Client: My target is the histidine kinase phosphotransfer (Hpt) domain protein from Sulfurimonas: MPILTPDYSTINHEEMASAIGLKIKHIPILINSFLNETPPILIVLEEGIKDRNYSNIKAHAHAIKGSAGNLRFDEIYEMSKELEFAGSDAKEDFEYEAYLQAIKDAIATISAV

My starting design is a 72-residue minibinder: NAPYRYPPGITSFQMLMKILRLMRALEPEVDPNGSEEERKEELKRRVVARFAELYPGVPDEVVVEHFDILAN

Modelled complex:
């Protein structure tokens, strides 16, 4: 699957709440929780990629995939899933750094409001 | 402070999601004739009890804390 370049800066919170089945007031709470918790995970994931620590890559990509999936950040979910599977299979020829950067870039488009 | 603030391998975000799902599932069981405050307190009790069944070892006060973030 190709690397994706989503832009979440224009996401409508009302539409997001409807798609997830939650009240609109919960959307900022969950987005802020997601944005506060993913940087530490990304730091450890980046270290695992640098060291080719495949179990670290699997575990931390899995965590990002789960959180992104719950909020319907579908492109982050799909890229994190590919990264998780590559770590699970200990793939040597996978573009780990490019996927990590794409995930970081996607997260950076999410507004904390 | 409690040694098991969160279930093993579960972040604060995941706690919020789990509690939201329980609130949604249990709200229909709450007495429809209660005041808004009475209904919220009954829902809180039901969520805390169900969470304890699903995730033993998480202190009730942690569950209440996350419930209050979502309900207020």
């Amino acid at each position: 699957m190709p690397i994706l370049t989503p832009d979440y800066s224009t996401i409508n919170h009302e539409e997001m709440a409807s798609a997830i089945g939650l009240k609109i007031k919960h959307i900022p709470i969950l987005i802020n929780s997601f944005l506060n918790e993913t940087p530490p995970i990304l730091i450890v994931l980046e270290e695992g990629i640098k060291d080719r620590n495949y179990s670290n890559i699997k575990a931390h990509a899995h965590a990002i995939k789960g959180s992104a999936g719950n909020l319907r950040f579908d492109e982050i979910y799909e890229m994190s899933k590919e990264l998780e599977f590559a770590g699970s299979d200990a793939k040597e020829d996978f573009e780990y750094e490019a996927y990590l950067q794409a995930i970081k870039d996607a997260i950076a488009t999410i507004s904390a409001v | 402070n409690a040694p098991y603030r969160y279930p093993p391998g579960i972040t604060s975000f995941q706690m919020l999601m789990k509690i939201l799902r329980l609130m949604r599932a249990l709200e229909p069981e709450v007495d429809p004739n209660g005041s808004e405050e009475e209904r919220k307190e009954e829902l809180k009790r039901r969520v805390v009890a169900r969470f304890a069944e699903l995730y033993p070892g998480v202190p009730d006060e942690v569950v209440v804390e996350h419930f209050d973030i979502l309900a207020n």

How does it sit?

Consultant: All structures and binding outcomes here are computed, not measured. The binder's first helix lays F13 against target L30, S33, F34, S67, N70 and L71, while binder L16, M17 and L20 gather around target L30. Binder T11, R21 and R24 hydrogen-bond to target E37, N70 and G21, respectively. From the third helix, I69 and L70 meet target I29 and H26.

Client: Call the best design at each step the parent. Would I regret ordering T to N at position 11 with F to S at position 13?

Consultant: Not really; predicted binding is about the same, so the parent stays. The binder loses its ring's broad packing, and S13 meets only target S33. New hydrogen bonds from binder N11 and Q14 to target S67 and A63 may compensate.

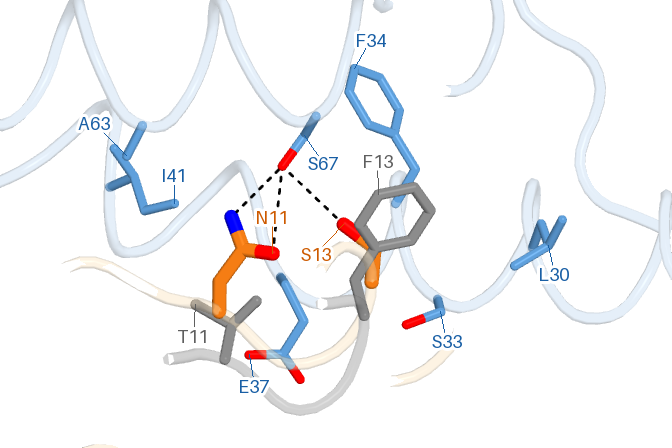
T to N at position 11 and F to S at position 13 near target S33, E37 and S67, with old side chains gray, new ones orange and target residues blue. The close-ups each come from a single predicted structure, whose polar contacts are dashed; the text follows the consensus of the predictions, so the two can differ.

Client: True or false: L to Y at position 16 with L to F at position 70 weakens binding.

Consultant: True, as predicted. The parent's leucines rest on target L30 and H26. Rings may crowd those spots, but the variant can't be placed reliably, so the cause is uncertain.

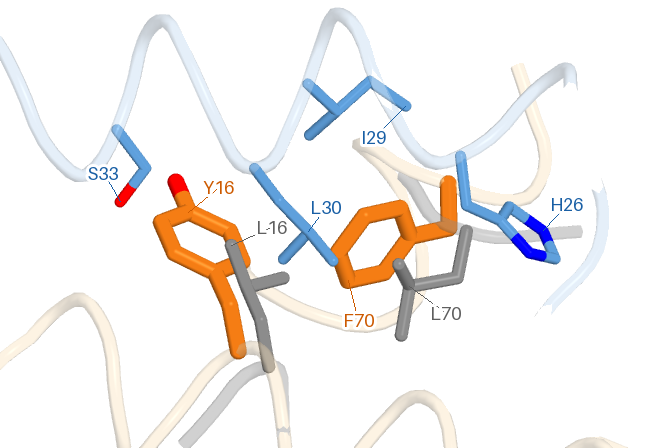
L to Y at position 16 and L to F at position 70, near target H26 and L30.

Client: Does R to V at position 24 with P to G at position 56 tighten binding?

Consultant: No, modelled binding is essentially unchanged. Valine gives up the hydrogen bond to target G21 and only grazes target L22, suggesting that bond is dispensable. Binder position 56 makes no lasting contact either way.

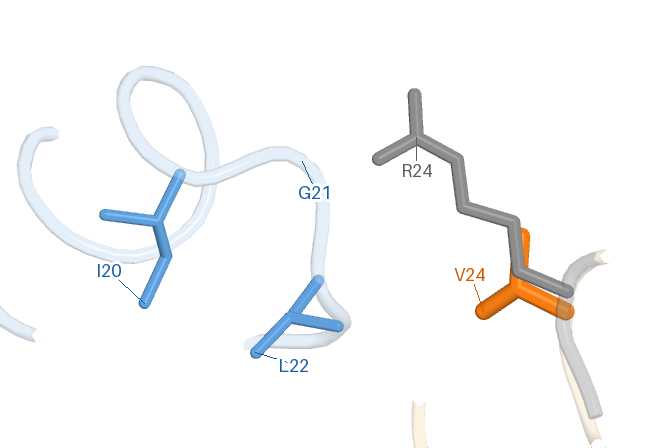
R to V at position 24, near target G21 and L22.

Client: Verdict on S to A at position 12 with R to K at position 21?

Consultant: Neutral, by prediction. Position 12 bonds to target E37 through its backbone, which alanine preserves. Lysine keeps the positive charge, though it loses the hydrogen bond to target N70.

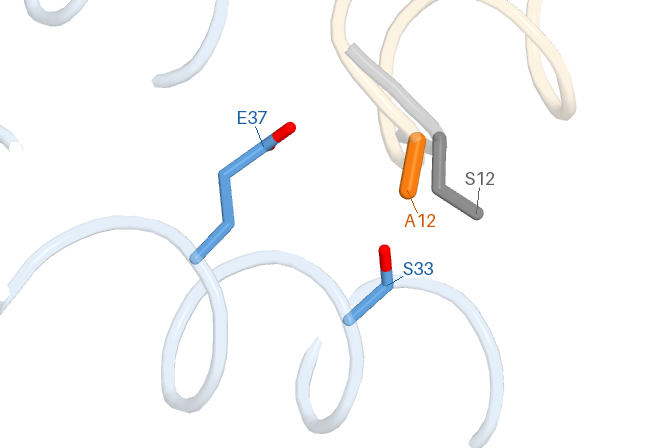
S to A at position 12, near target S33 and E37.

Client: Does I to E at position 69 with L to F at position 70 make a better or worse binder?

Consultant: A worse one, computationally. The original residues lie against target I29 and H26, and the variant has no trustworthy placement. A charge beside greasy I29 could hurt, as could the phenylalanine; neither is isolated.

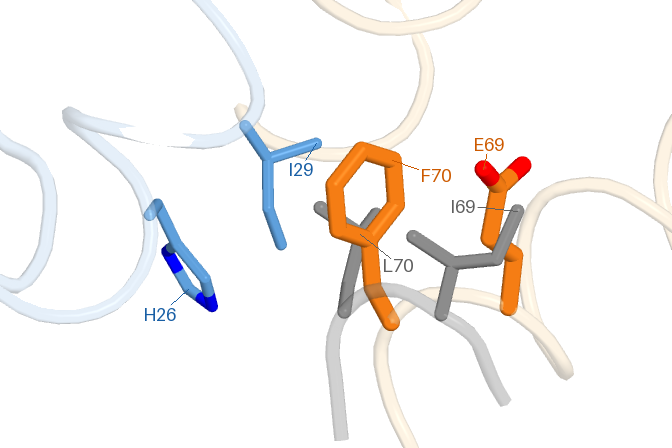
I to E at position 69 and L to F at position 70, near target H26 and I29.

Client: Would I regret F to K at position 13 with L to S at position 20?

Consultant: Probably; predicted binding gets worse. The parent's F13 sits among target L30, F34 and L71, and its L20 against target L22, H26 and L30. The new arrangement is uncertain, but burying a charged lysine would plausibly be costly.

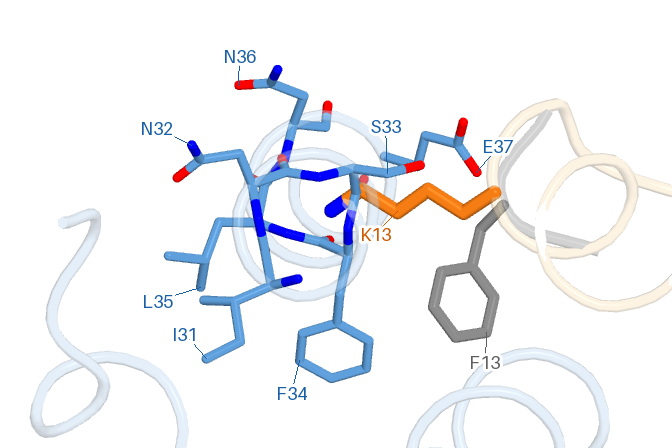
F to K at position 13, overlaid on the earlier design's pose, near target S33, F34 and E37.

Client: True or false: L to S at position 20 alone binds less tightly than the parent.

Consultant: False; it is predicted to bind far more tightly and becomes the parent. Serine still touches target L22 and H26 and adds a hydrogen bond to H26. Binder M17 and R21 now reach target L22, and binder M23 reaches H26, so a smaller residue may let the helix settle closer. That points to lysine as the previous step's problem.

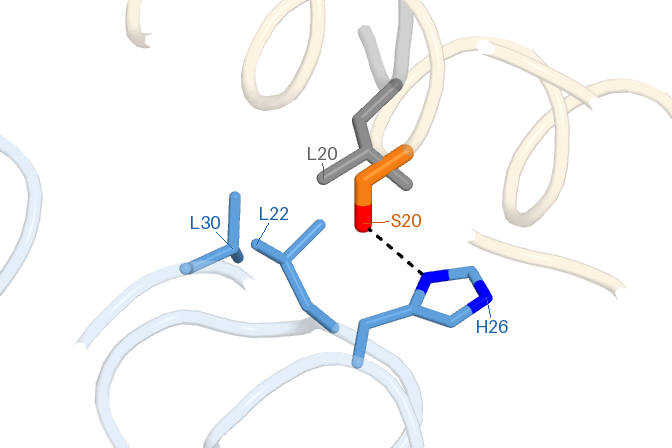
L to S at position 20, near target L22, H26 and L30.

Client: Does F to L at position 13 tighten binding?

Consultant: No; computed binding is far weaker. Leucine keeps target L30, F34, S67 and L71 but loses S33, N70 and the backbone bond to E37. Binder R21 also loses its bond to target N70. Being hydrophobic is apparently not enough here.

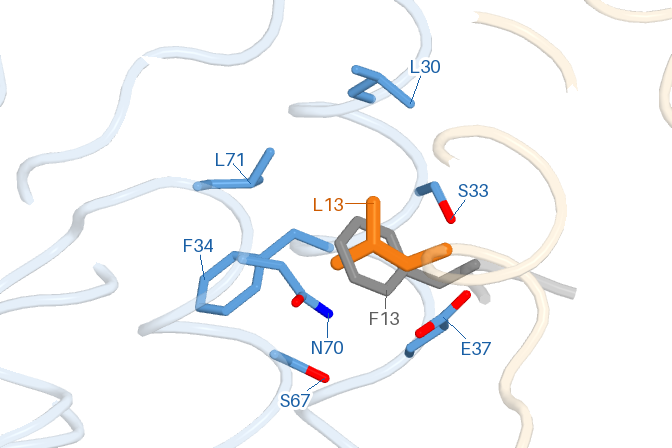
F to L at position 13, near target L30, F34 and L71.

Client: Verdict on F to Y at position 13?

Consultant: Strongly detrimental, by prediction. Tyrosine gains a hydrogen bond to the backbone of target S67 but leaves target L30, and binder R21 again loses its bond to target N70. Accommodating the hydroxyl may shift the helix.

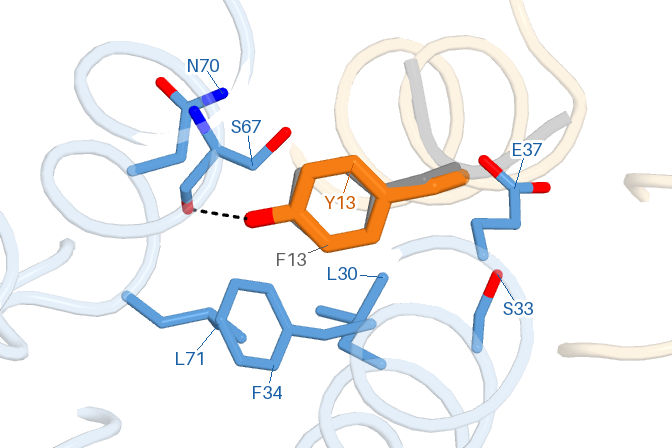
F to Y at position 13, near target L30, S67 and N70.

Client: Better or worse with S to Y at position 20 and I to V at position 69?

Consultant: Far worse in the predictions, with no dependable pose. Binder S20 fits against target L22 and H26, whereas binder I69 only brushes target I29. Tyrosine's bulk is therefore the likelier cause, though unproven.

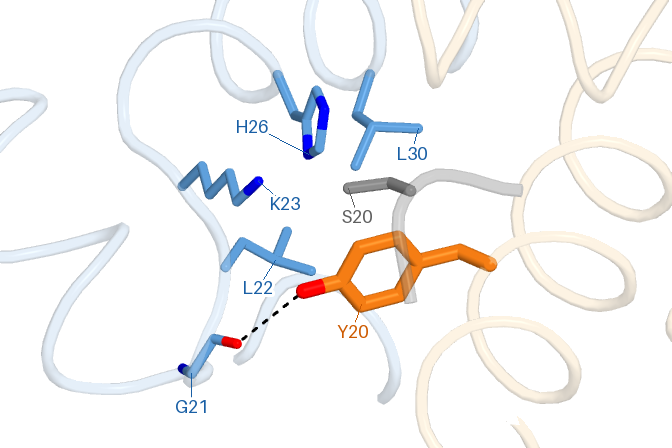
S to Y at position 20, near target L22 and H26.

Client: Would I regret P to V at position 3 with P to G at position 8?

Consultant: No, predicted binding improves, and both changes carry forward. Neither proline has a steady target contact, nor does the glycine. Binder V3, however, lies against target E37 and I41, and binder A2 reaches target P40. Removing prolines may free the loop to cover this patch.

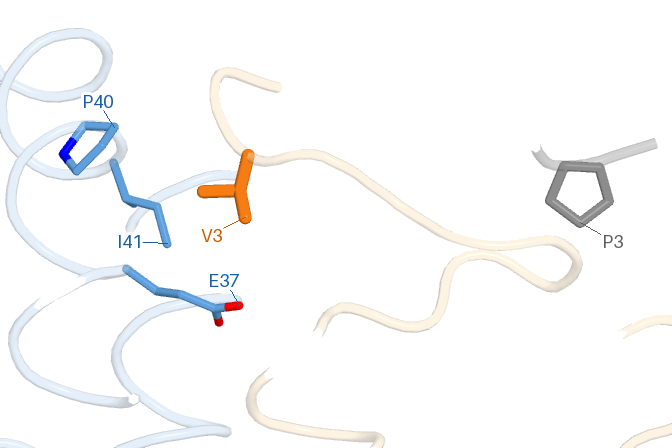
P to V at position 3, with the old binder overlaid on the new pose, near target E37, P40 and I41.

Client: True or false: R to N at position 21 weakens binding.

Consultant: True, and the predicted loss is large. Arginine leans on target L22 while hydrogen-bonding to target N70. Asparagine is probably too short for both jobs, though its placement is unresolved.

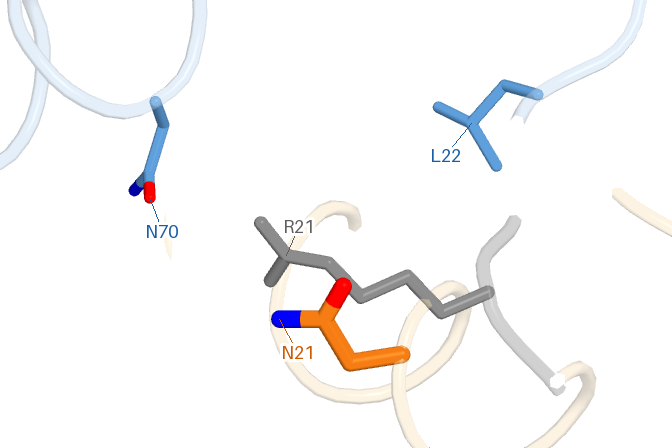
R to N at position 21, near target L22 and N70.

Client: Does V to L at position 3 with M to V at position 15 tighten binding?

Consultant: No, expected binding is essentially unchanged. Leucine covers target E37 and I41 as valine does, although binder A2 slips off target P40. Position 15 stays out of the interface.

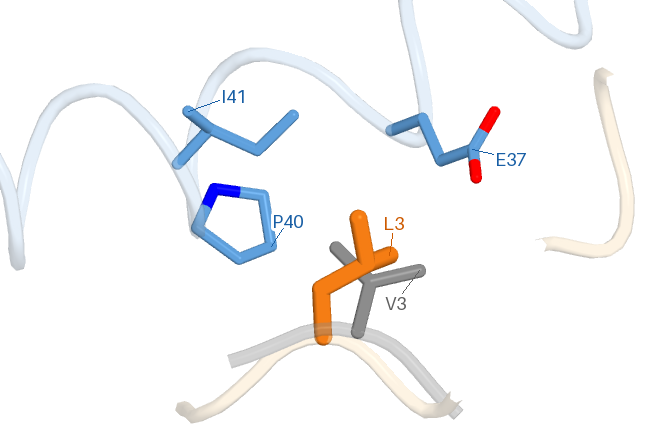
V to L at position 3, near target E37, P40 and I41.

Client: Verdict on R to E at position 21?

Consultant: Strongly detrimental, as modelled. Glutamate holds neither target L22 nor N70, and binder S20 loses target H26. A shorter, oppositely charged side chain seems to unseat this stretch of helix.

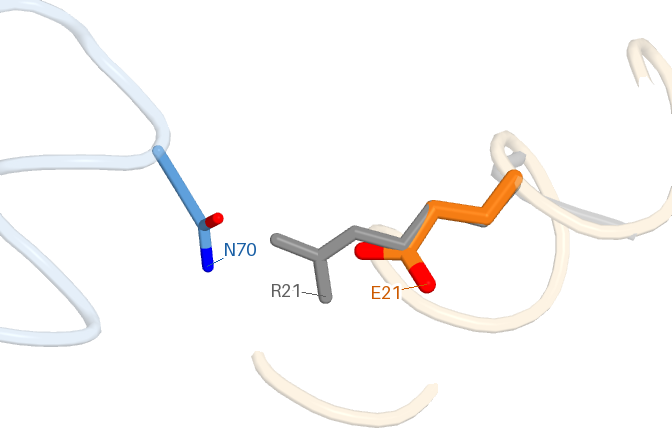
R to E at position 21, with the old binder overlaid on the new pose, near target N70.

Client: Does L to Y at position 70 make a better or worse binder?

Consultant: A worse one, by prediction. Tyrosine touches target H26 and I29 just as leucine does, so local contacts don't explain it. Elsewhere, binder A2 and F13 lose packing against target P40 and E37.

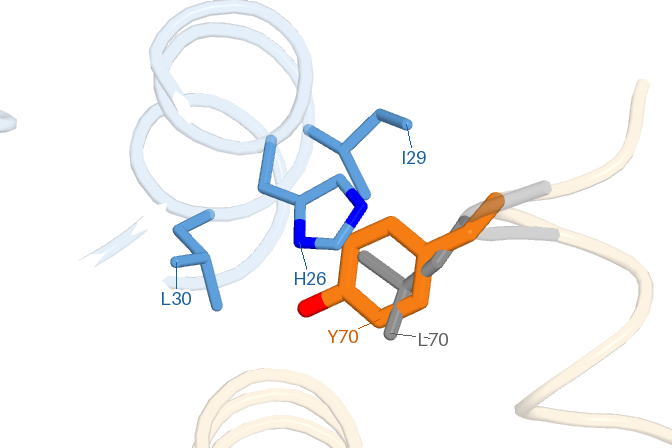
L to Y at position 70, near target H26 and I29.

Client: Would I regret S to H at position 12 with A to Y at position 71?

Consultant: Not really; computed binding is comparable, and the parent stays. Histidine keeps the backbone bond to target E37. Position 71 goes from skimming target K25 to forming a backbone hydrogen bond with it, without evident net benefit.

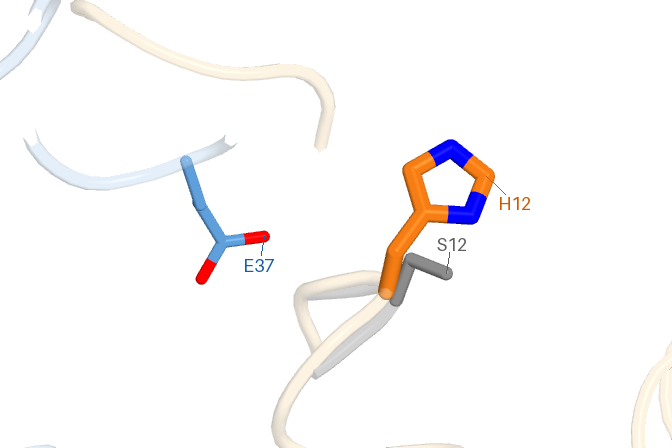
S to H at position 12, near target E37.

Client: True or false: I to F at position 10 with R to V at position 24 weakens binding.

Consultant: False; predicted binding is tighter, making this the parent. Arginine only grazes target G21 and K23, whereas valine nestles against hydrophobic target L22. Binder A2 and L16 gain target V44 and I29, although binder S20 loses its hydrogen bond. Position 10 has no steady contact before or after. The same valine was in a neutral pair earlier, so either the newer parent or F10 may matter.

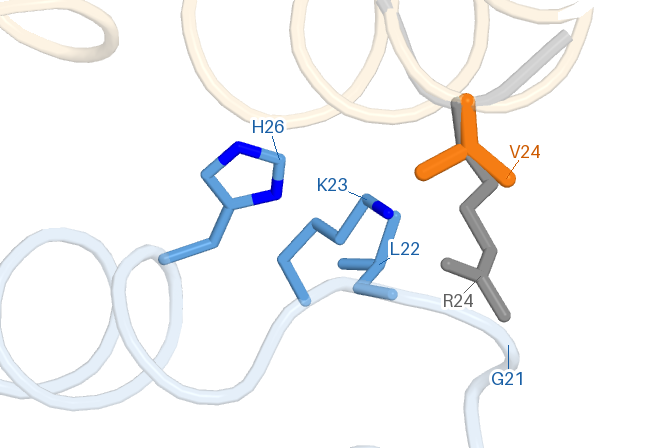
R to V at position 24, near target G21, L22 and K23.

Client: Does S to M at position 20 with R to Q at position 21 tighten binding?

Consultant: No; modelled binding is far weaker. Methionine adds target I29 and L30 to serine's contacts, but glutamine loses the bond to target N70, and binder V3 and T11 let go of target E37. Either change could be responsible.

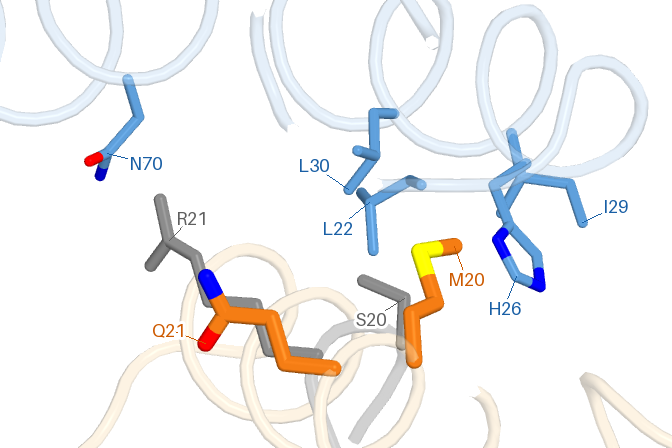
S to M at position 20 and R to Q at position 21, near target L22, H26 and N70.

Client: Which design ranks best overall?

Consultant: The one carrying V3, G8, F10, S20 and V24, predicted to bind far better than the start, with a confidently modelled interface: NAVYRYPGGFTSFQMLMKISRLMVALEPEVDPNGSEEERKEELKRRVVARFAELYPGVPDEVVVEHFDILAN

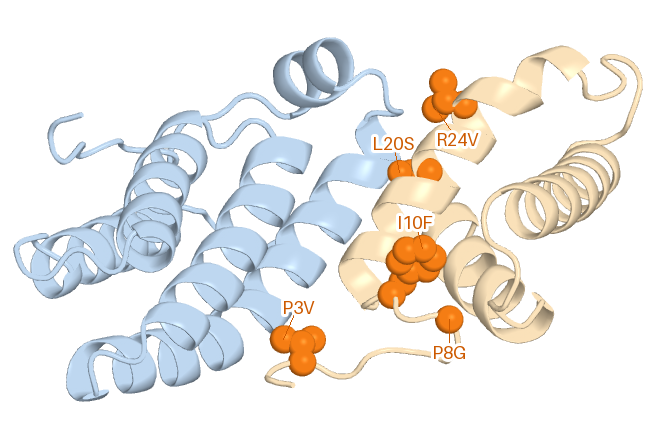
The final complex, with the target pale blue, the binder pale orange and side chains that differ from the start as orange spheres.

Client: What does this target want from a binder?

Consultant: The predictions favor a first helix with phenylalanine at position 13 against target F34 and L71, a small serine at 20 beside target L22 and H26, and a long arginine at 21 reaching target N70. Serine's size may matter more than its hydrogen bond, which the best design lacks. Around that core, they favor aliphatic side chains: position 3 on target I41, 24 on target L22, and 70 on target H26 and I29, though the evidence for 3 and 24 comes from paired changes. Position 12 holds target E37 through its backbone and tolerates variety.

They disfavor leucine, tyrosine and probably lysine at 13, asparagine or glutamate at 21, and probably bulk at 20 or rings at 70. Context matters, though: serine at 13 and lysine at 21 are each tolerated within a paired change to the starting design.